Biochemist: The target is a tetratricopeptide repeat protein from Bacteroidota, possibly just one domain of it: MGTKIQEYMASFDLSRAFRQFQKAEKAFNNDQTDSAVNHLEKGLNLVAKSIDHISNAVDDAFENAAGKFEKGNEELQKSIDAFADGNDESAERHYEKALDLFDEALELVE

The starting design is an antibody Fv, numbered sequentially along each chain: VH: QVQLQESGPELVKPGASVKISCKASGYDFILSRFSWVKQSNGKSLEWIGIIKTYIMRTNYNQKFKGKATLTVDQASSTAYMQLNSLTSEDSAVYYCVRRILFGKGVLYWGQGTTLTVSS VL: DIVLTQSPSSIYASLGERVTLTCKASQDIKKKVNWFQQKPGKSPKTLIYRASNRLDGVPSRFSGGGSGQDYSLTISSLEFEDIGIYYCLQGYKKPLTFGGGTRLEIK

How does it sit?

Structural biologist: Mostly through its heavy chain, against the target's helices. Heavy-chain Ile30, Leu31, Tyr54 and Phe102 cover a patch around target Leu14, Phe18 and Leu106, while arginines and lysines pair with nearby target carboxylates. All structures and binding effects here are computed by a prediction model, not measured in a laboratory.

Biochemist: What do heavy-chain L31F and light-chain D56N do?

Structural biologist: Leu31 rests on target Ser11, Ser15 and Phe18; Asp56 has no lasting contact. Predicted affinity falls sharply, so the start remains the running best. Phe31 reaches target Leu14 but leaves Phe18. The ring may fit poorly, though the changes aren't separated.

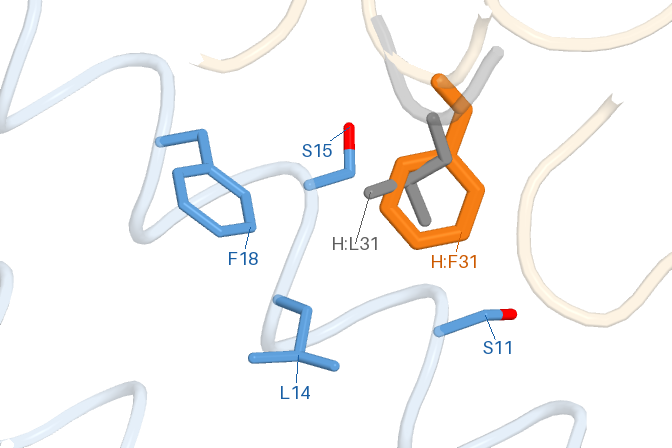
Heavy-chain L31F beside target Ser11, Leu14, Ser15 and Phe18, with the old side chain gray, the new one orange and target residues blue. Here and below, any dashes link polar atoms that lie close in one sampled model; the text goes by what most predictions agree on, which may be fewer bonds.

Biochemist: And heavy-chain M56L with light-chain G91D?

Structural biologist: Met56 only grazes target Gln22, and Gly91 makes no steady contact. The modelled interface improves, making this the running best. Leu56 settles against Gln22, a plausible source of the gain, although Asp91, still without target contacts, could help indirectly.

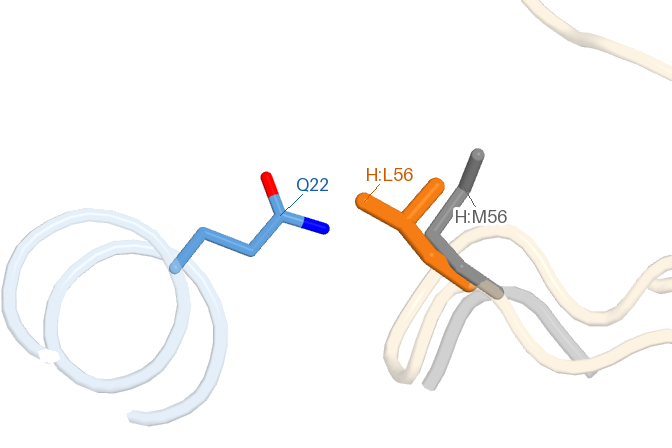
Heavy-chain M56L beside target Gln22.

Biochemist: What about heavy-chain L31I with F102Y?

Structural biologist: Leu31 touches target Ser11 and Ser15; Phe102 lies against target Ser11, Leu14, Phe62, Leu106 and Val109. The pair is computed to be highly unfavorable and is dropped. No reliable pose emerges, so contacts can't tell us whether the altered branching or the added hydroxyl matters.

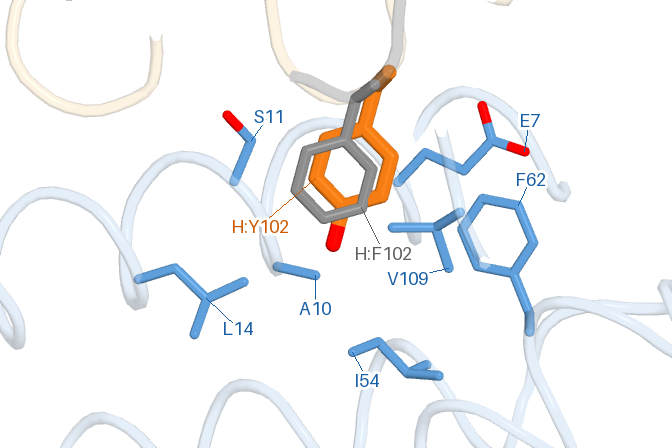
Heavy-chain F102Y with target residues including Leu14, Phe62 and Val109.

Biochemist: Heavy-chain I55K with light-chain K94L?

Structural biologist: Ile55 contacts target Phe18, Leu99 and Asp103; Lys94 has no regular partner. This design ranks lower and is set aside. Lys55 forms salt bridges with target Glu25 and Glu96 but keeps only Leu99 of its old neighbors, and heavy-chain Asp28 loses its polar contacts. Exposed charge pairs may not repay the lost packing.

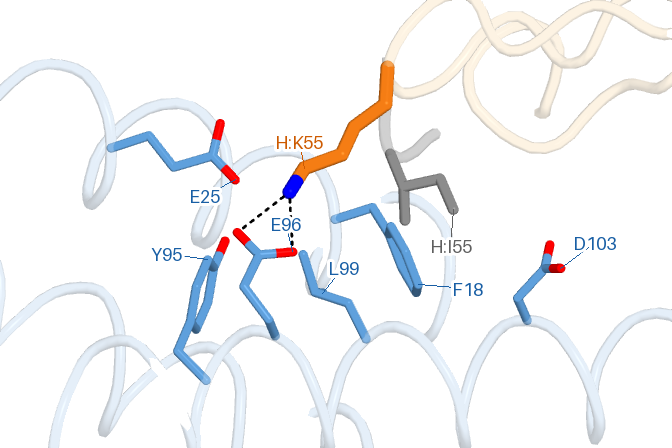
Heavy-chain I55K with target Phe18, Glu25, Glu96, Leu99 and their neighbors.

Biochemist: What does heavy-chain T53I do alone?

Structural biologist: Thr53 hydrogen-bonds to target Gln22 through its backbone. The change is predicted to strengthen binding and joins the running best. That bond persists, heavy-chain Gln74 adds another to Gln22, and heavy-chain Phe102 sheds some packing. The new side chain has no target contact, so it may work by shaping the loop.

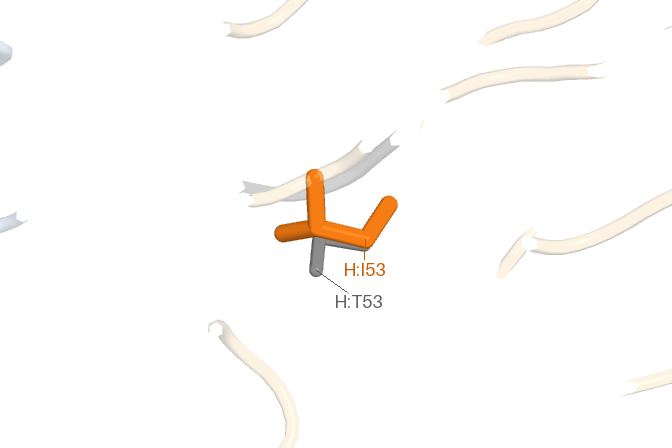
Heavy-chain T53I, with no target residue near enough to draw.

Biochemist: How about heavy-chain I30L with R57K?

Structural biologist: Ile30 sits on target Ser15, Phe18 and Arg19, and Arg57 pairs with target Glu25 and Glu96. Predicted affinity falls, so neither stays. Leu30 loses Ser15, Lys57 loses Glu25, and heavy-chain residues 53 and 56 release target Gln22. Both shape and reach may matter, even between similar side chains.

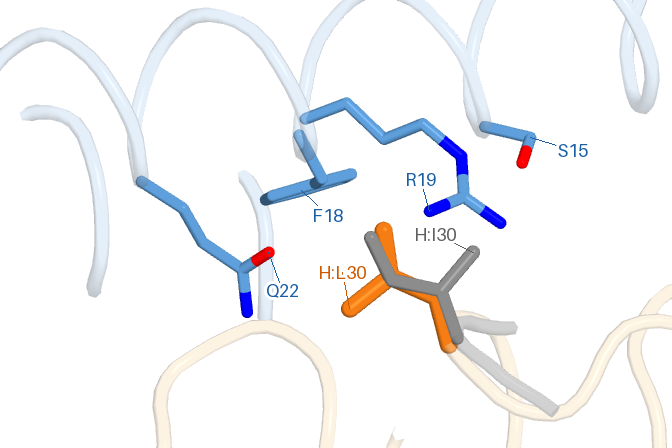
Heavy-chain I30L with target Ser15, Phe18, Arg19 and Gln22.

Biochemist: And heavy-chain G105N?

Structural biologist: Gly105 shares a backbone hydrogen bond with target Glu110. Predicted binding is essentially unchanged, and the running best keeps glycine. Asn105 leans against Glu110 instead, while gains and losses elsewhere seem to cancel.

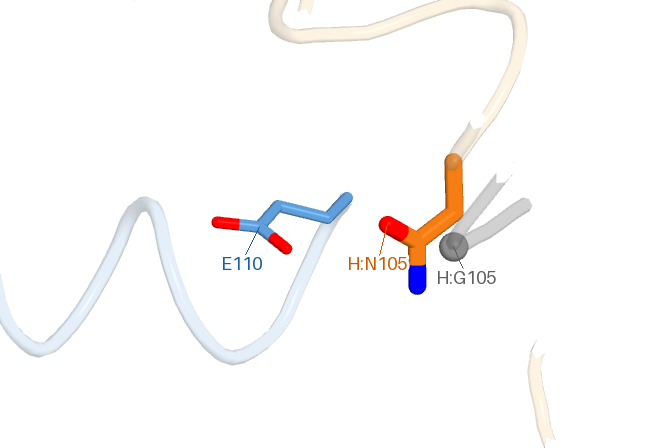
Heavy-chain G105N beside target Glu110.

Biochemist: What happens with heavy-chain D28R and L31V?

Structural biologist: Asp28 hydrogen-bonds to target Ser15 and pairs with Arg19; Leu31 spans target Ser11, Leu14, Ser15 and Phe18. The modelled interface deteriorates badly, and both are discarded. Arg28 turns to target Tyr8 and Ser11, perhaps repelled by Arg19, while the shorter Val31 loses both serines. Either could be responsible.

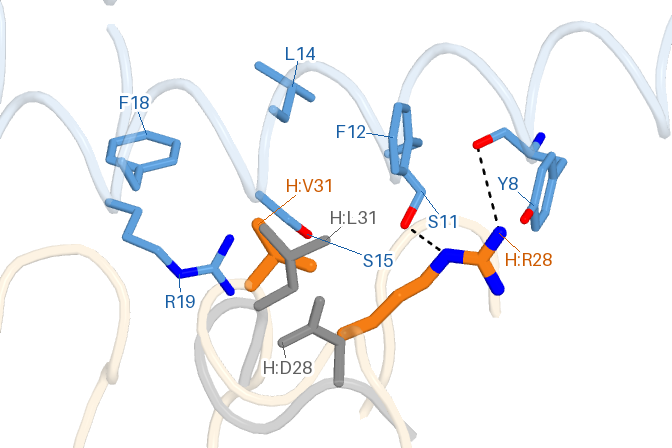
Heavy-chain L31V and D28R with target Tyr8, Ser11, Ser15, Phe18, Arg19 and their neighbors.

Biochemist: Heavy-chain F102V on its own?

Structural biologist: Here Phe102 touches target Glu7, Ala10, Phe62 and Val109, with a backbone hydrogen bond to Val109. The change is predicted to weaken binding, so phenylalanine stays. Val102 touches only target Ser11, probably being too short to cover the ring's patch.

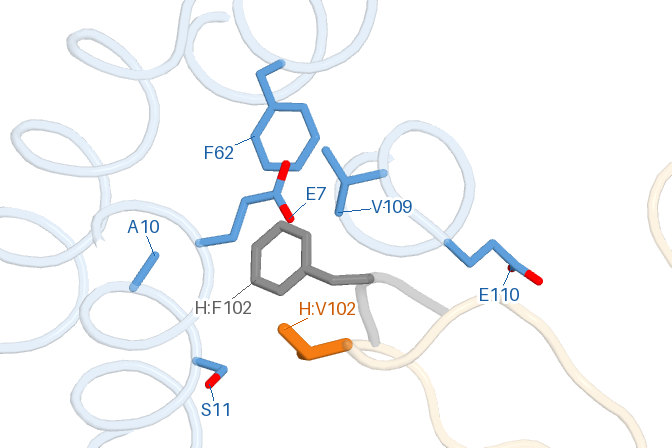
Heavy-chain F102V with target residues including Ala10, Ser11, Phe62 and Val109.

Biochemist: What about heavy-chain L56I?

Structural biologist: Leu56 lies against target Gln22. The design ranks lower, and leucine is retained. Ile56 hardly reaches Gln22. Since methionine also only grazed it, leucine's particular shape seems to suit this contact.

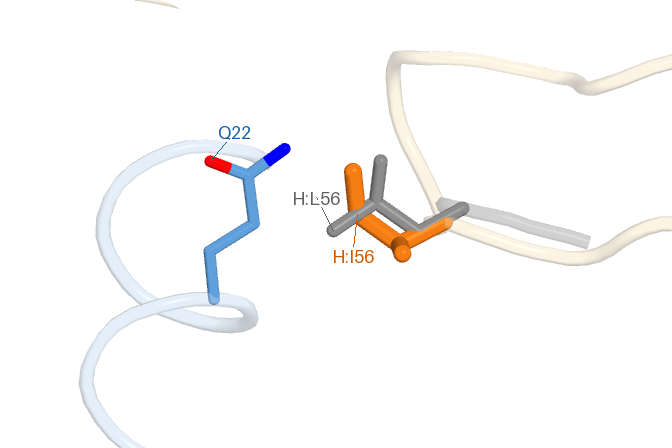
Heavy-chain L56I beside target Gln22.

Biochemist: And heavy-chain Y27N with R57I?

Structural biologist: Tyr27 brushes target Ser11, while Arg57 bridges target Glu25 and Glu96. Together they are computed to be unfavorable, and the running best stands. Neither replacement holds a target contact. Losing a positive charge beside those glutamates is the likelier cost, though it isn't isolated.

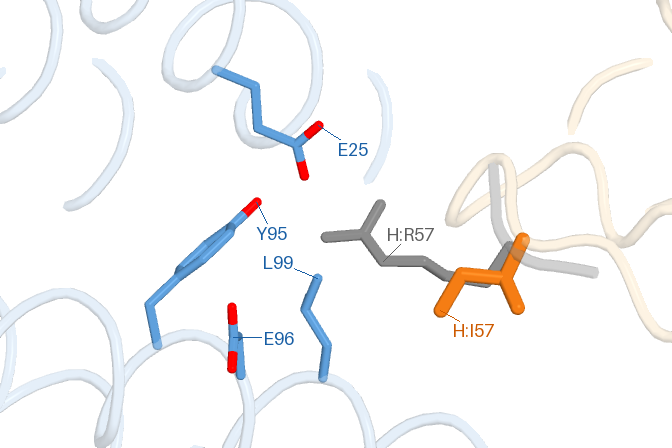
Heavy-chain R57I with target Glu25, Tyr95, Glu96 and Leu99.

Biochemist: What does heavy-chain G103M do?

Structural biologist: Gly103 just skims target Glu110. The design ranks about level and isn't adopted. Met103 finds no steady partner, so its added bulk apparently contributes little.

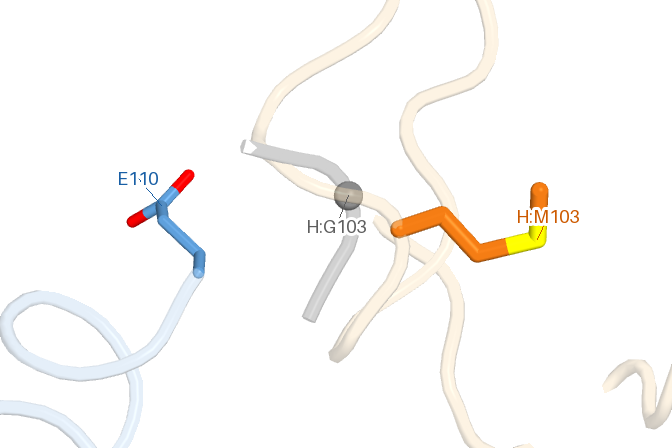
Heavy-chain G103M beside target Glu110.

Biochemist: How about heavy-chain R99K with L101Y?

Structural biologist: Arg99 pairs with target Glu110, and Leu101 rests on target Leu106 and Val109. Predicted affinity rises, and both enter the running best. Lys99 bridges Glu110 and target Glu107, while Tyr101 covers Leu106 and hydrogen-bonds to Glu107, although heavy-chain Arg33 loses its bridge to Glu110. A ring with a polar tip plausibly suits this border between greasy and acidic surface, but the credit belongs to the pair.

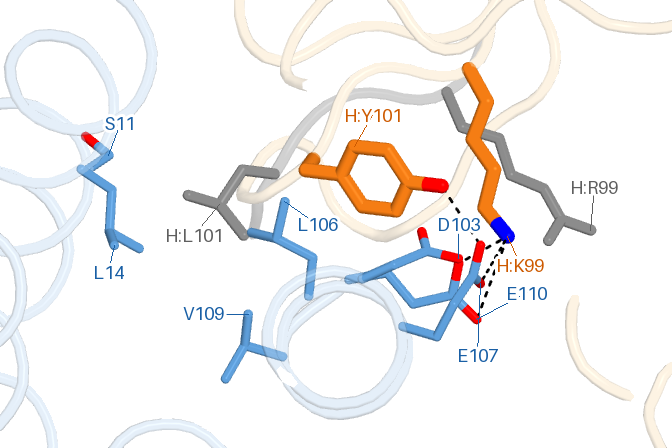
Heavy-chain L101Y and R99K with target residues including Leu106, Glu107, Val109 and Glu110.

Biochemist: Heavy-chain Y54S with G105A?

Structural biologist: Tyr54 contacts target Phe18, Asp103 and Leu106, hydrogen-bonding to Asp103; Gly105 is barely in reach of target Glu110. The modelled interface deteriorates, so both are left out. Ala105 meets Glu110, but Ser54 keeps only Phe18. The missing ring probably costs most, given that asparagine at 105 was neutral.

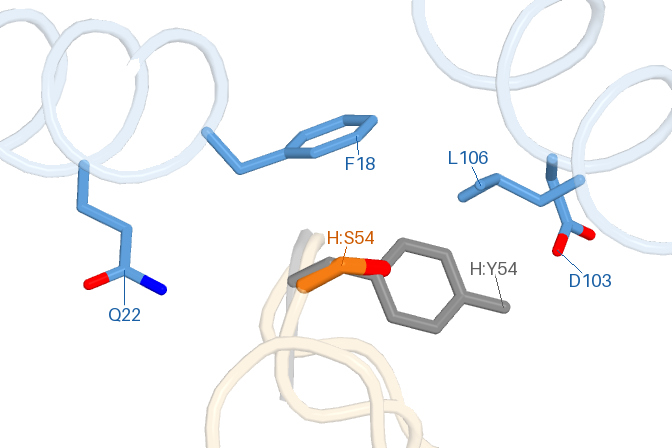
Heavy-chain Y54S with target Phe18, Gln22, Asp103 and Leu106.

Biochemist: And heavy-chain I30L with L31D?

Structural biologist: Both original residues touch target Ser15 and Phe18, with Ile30 also on Arg19 and Leu31 on Ser11. This design ranks far lower and isn't kept. Leu30 retains only Arg19, and Asp31 only hydrogen-bonds to Ser11. Both leave Phe18, and a carboxylate likely suits that nonpolar surface poorly.

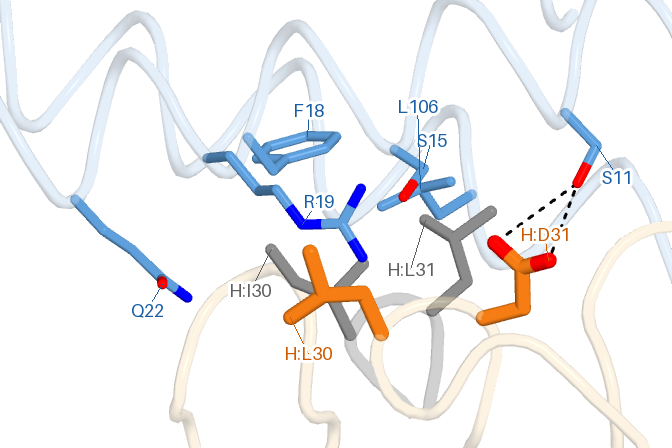
Heavy-chain I30L and L31D with target residues including Ser11, Ser15, Phe18 and Arg19.

Biochemist: What about heavy-chain I100V with F102I?

Structural biologist: Ile100 has no stable target contact; Phe102 reaches target Ala10, Ser11, Leu14, Phe62 and Val109. The pair is predicted to weaken binding and is dropped. Val100 also finds no partner, and Ile102 keeps only Ser11, echoing valine there and suggesting the patch needs a ring's reach.

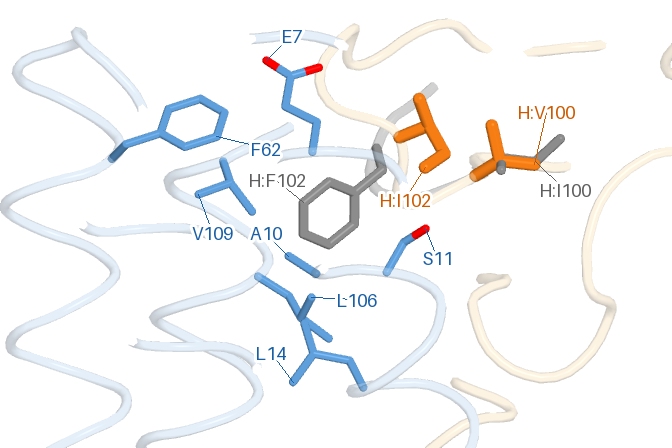
Heavy-chain F102I and I100V with target residues including Ser11, Leu14, Phe62 and Val109.

Biochemist: Which design is best overall?

Structural biologist: The one carrying heavy-chain T53I, M56L, R99K and L101Y with light-chain G91D. It ranks far higher than the start, and its interface is confidently predicted: VH: QVQLQESGPELVKPGASVKISCKASGYDFILSRFSWVKQSNGKSLEWIGIIKIYILRTNYNQKFKGKATLTVDQASSTAYMQLNSLTSEDSAVYYCVRKIYFGKGVLYWGQGTTLTVSS VL: DIVLTQSPSSIYASLGERVTLTCKASQDIKKKVNWFQQKPGKSPKTLIYRASNRLDGVPSRFSGGGSGQDYSLTISSLEFEDIGIYYCLQDYKKPLTFGGGTRLEIK

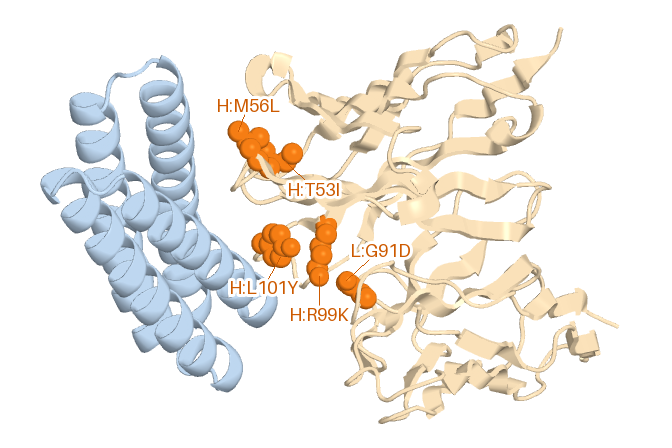
The whole final complex, with the target pale blue, the binder pale orange and side chains that differ from the start as orange spheres.

Biochemist: So what does this target want from a binder?

Structural biologist: The predictions favor a well-fitted nonpolar center, supplied by the heavy chain. Ile30, Leu31, Tyr54 and Ile55 surround target Phe18, and Phe102 reaches target Leu14, Phe62 and Val109. Tyrosines at heavy-chain 54 and 101 cover target Leu106 while hydrogen-bonding to target Asp103 and Glu107 respectively. Near target Gln22, heavy-chain Leu56 is favored for packing and Ile53 perhaps for loop shape.

Around that center, the predictions favor positive charge at heavy-chain 33, 52, 57 and 99, facing target Glu25, Glu96, Asp103, Glu107 and Glu110, with heavy-chain Asp28 kept beside target Ser15. They disfavor shrinking the heavy-chain rings at 54 and 102, or putting charge at 31 or 55, while extra bulk at 103 or 105 gains nothing. Every design replacing heavy-chain Leu31 ranks far lower, though each carries a second change, so leucine is the safest choice there.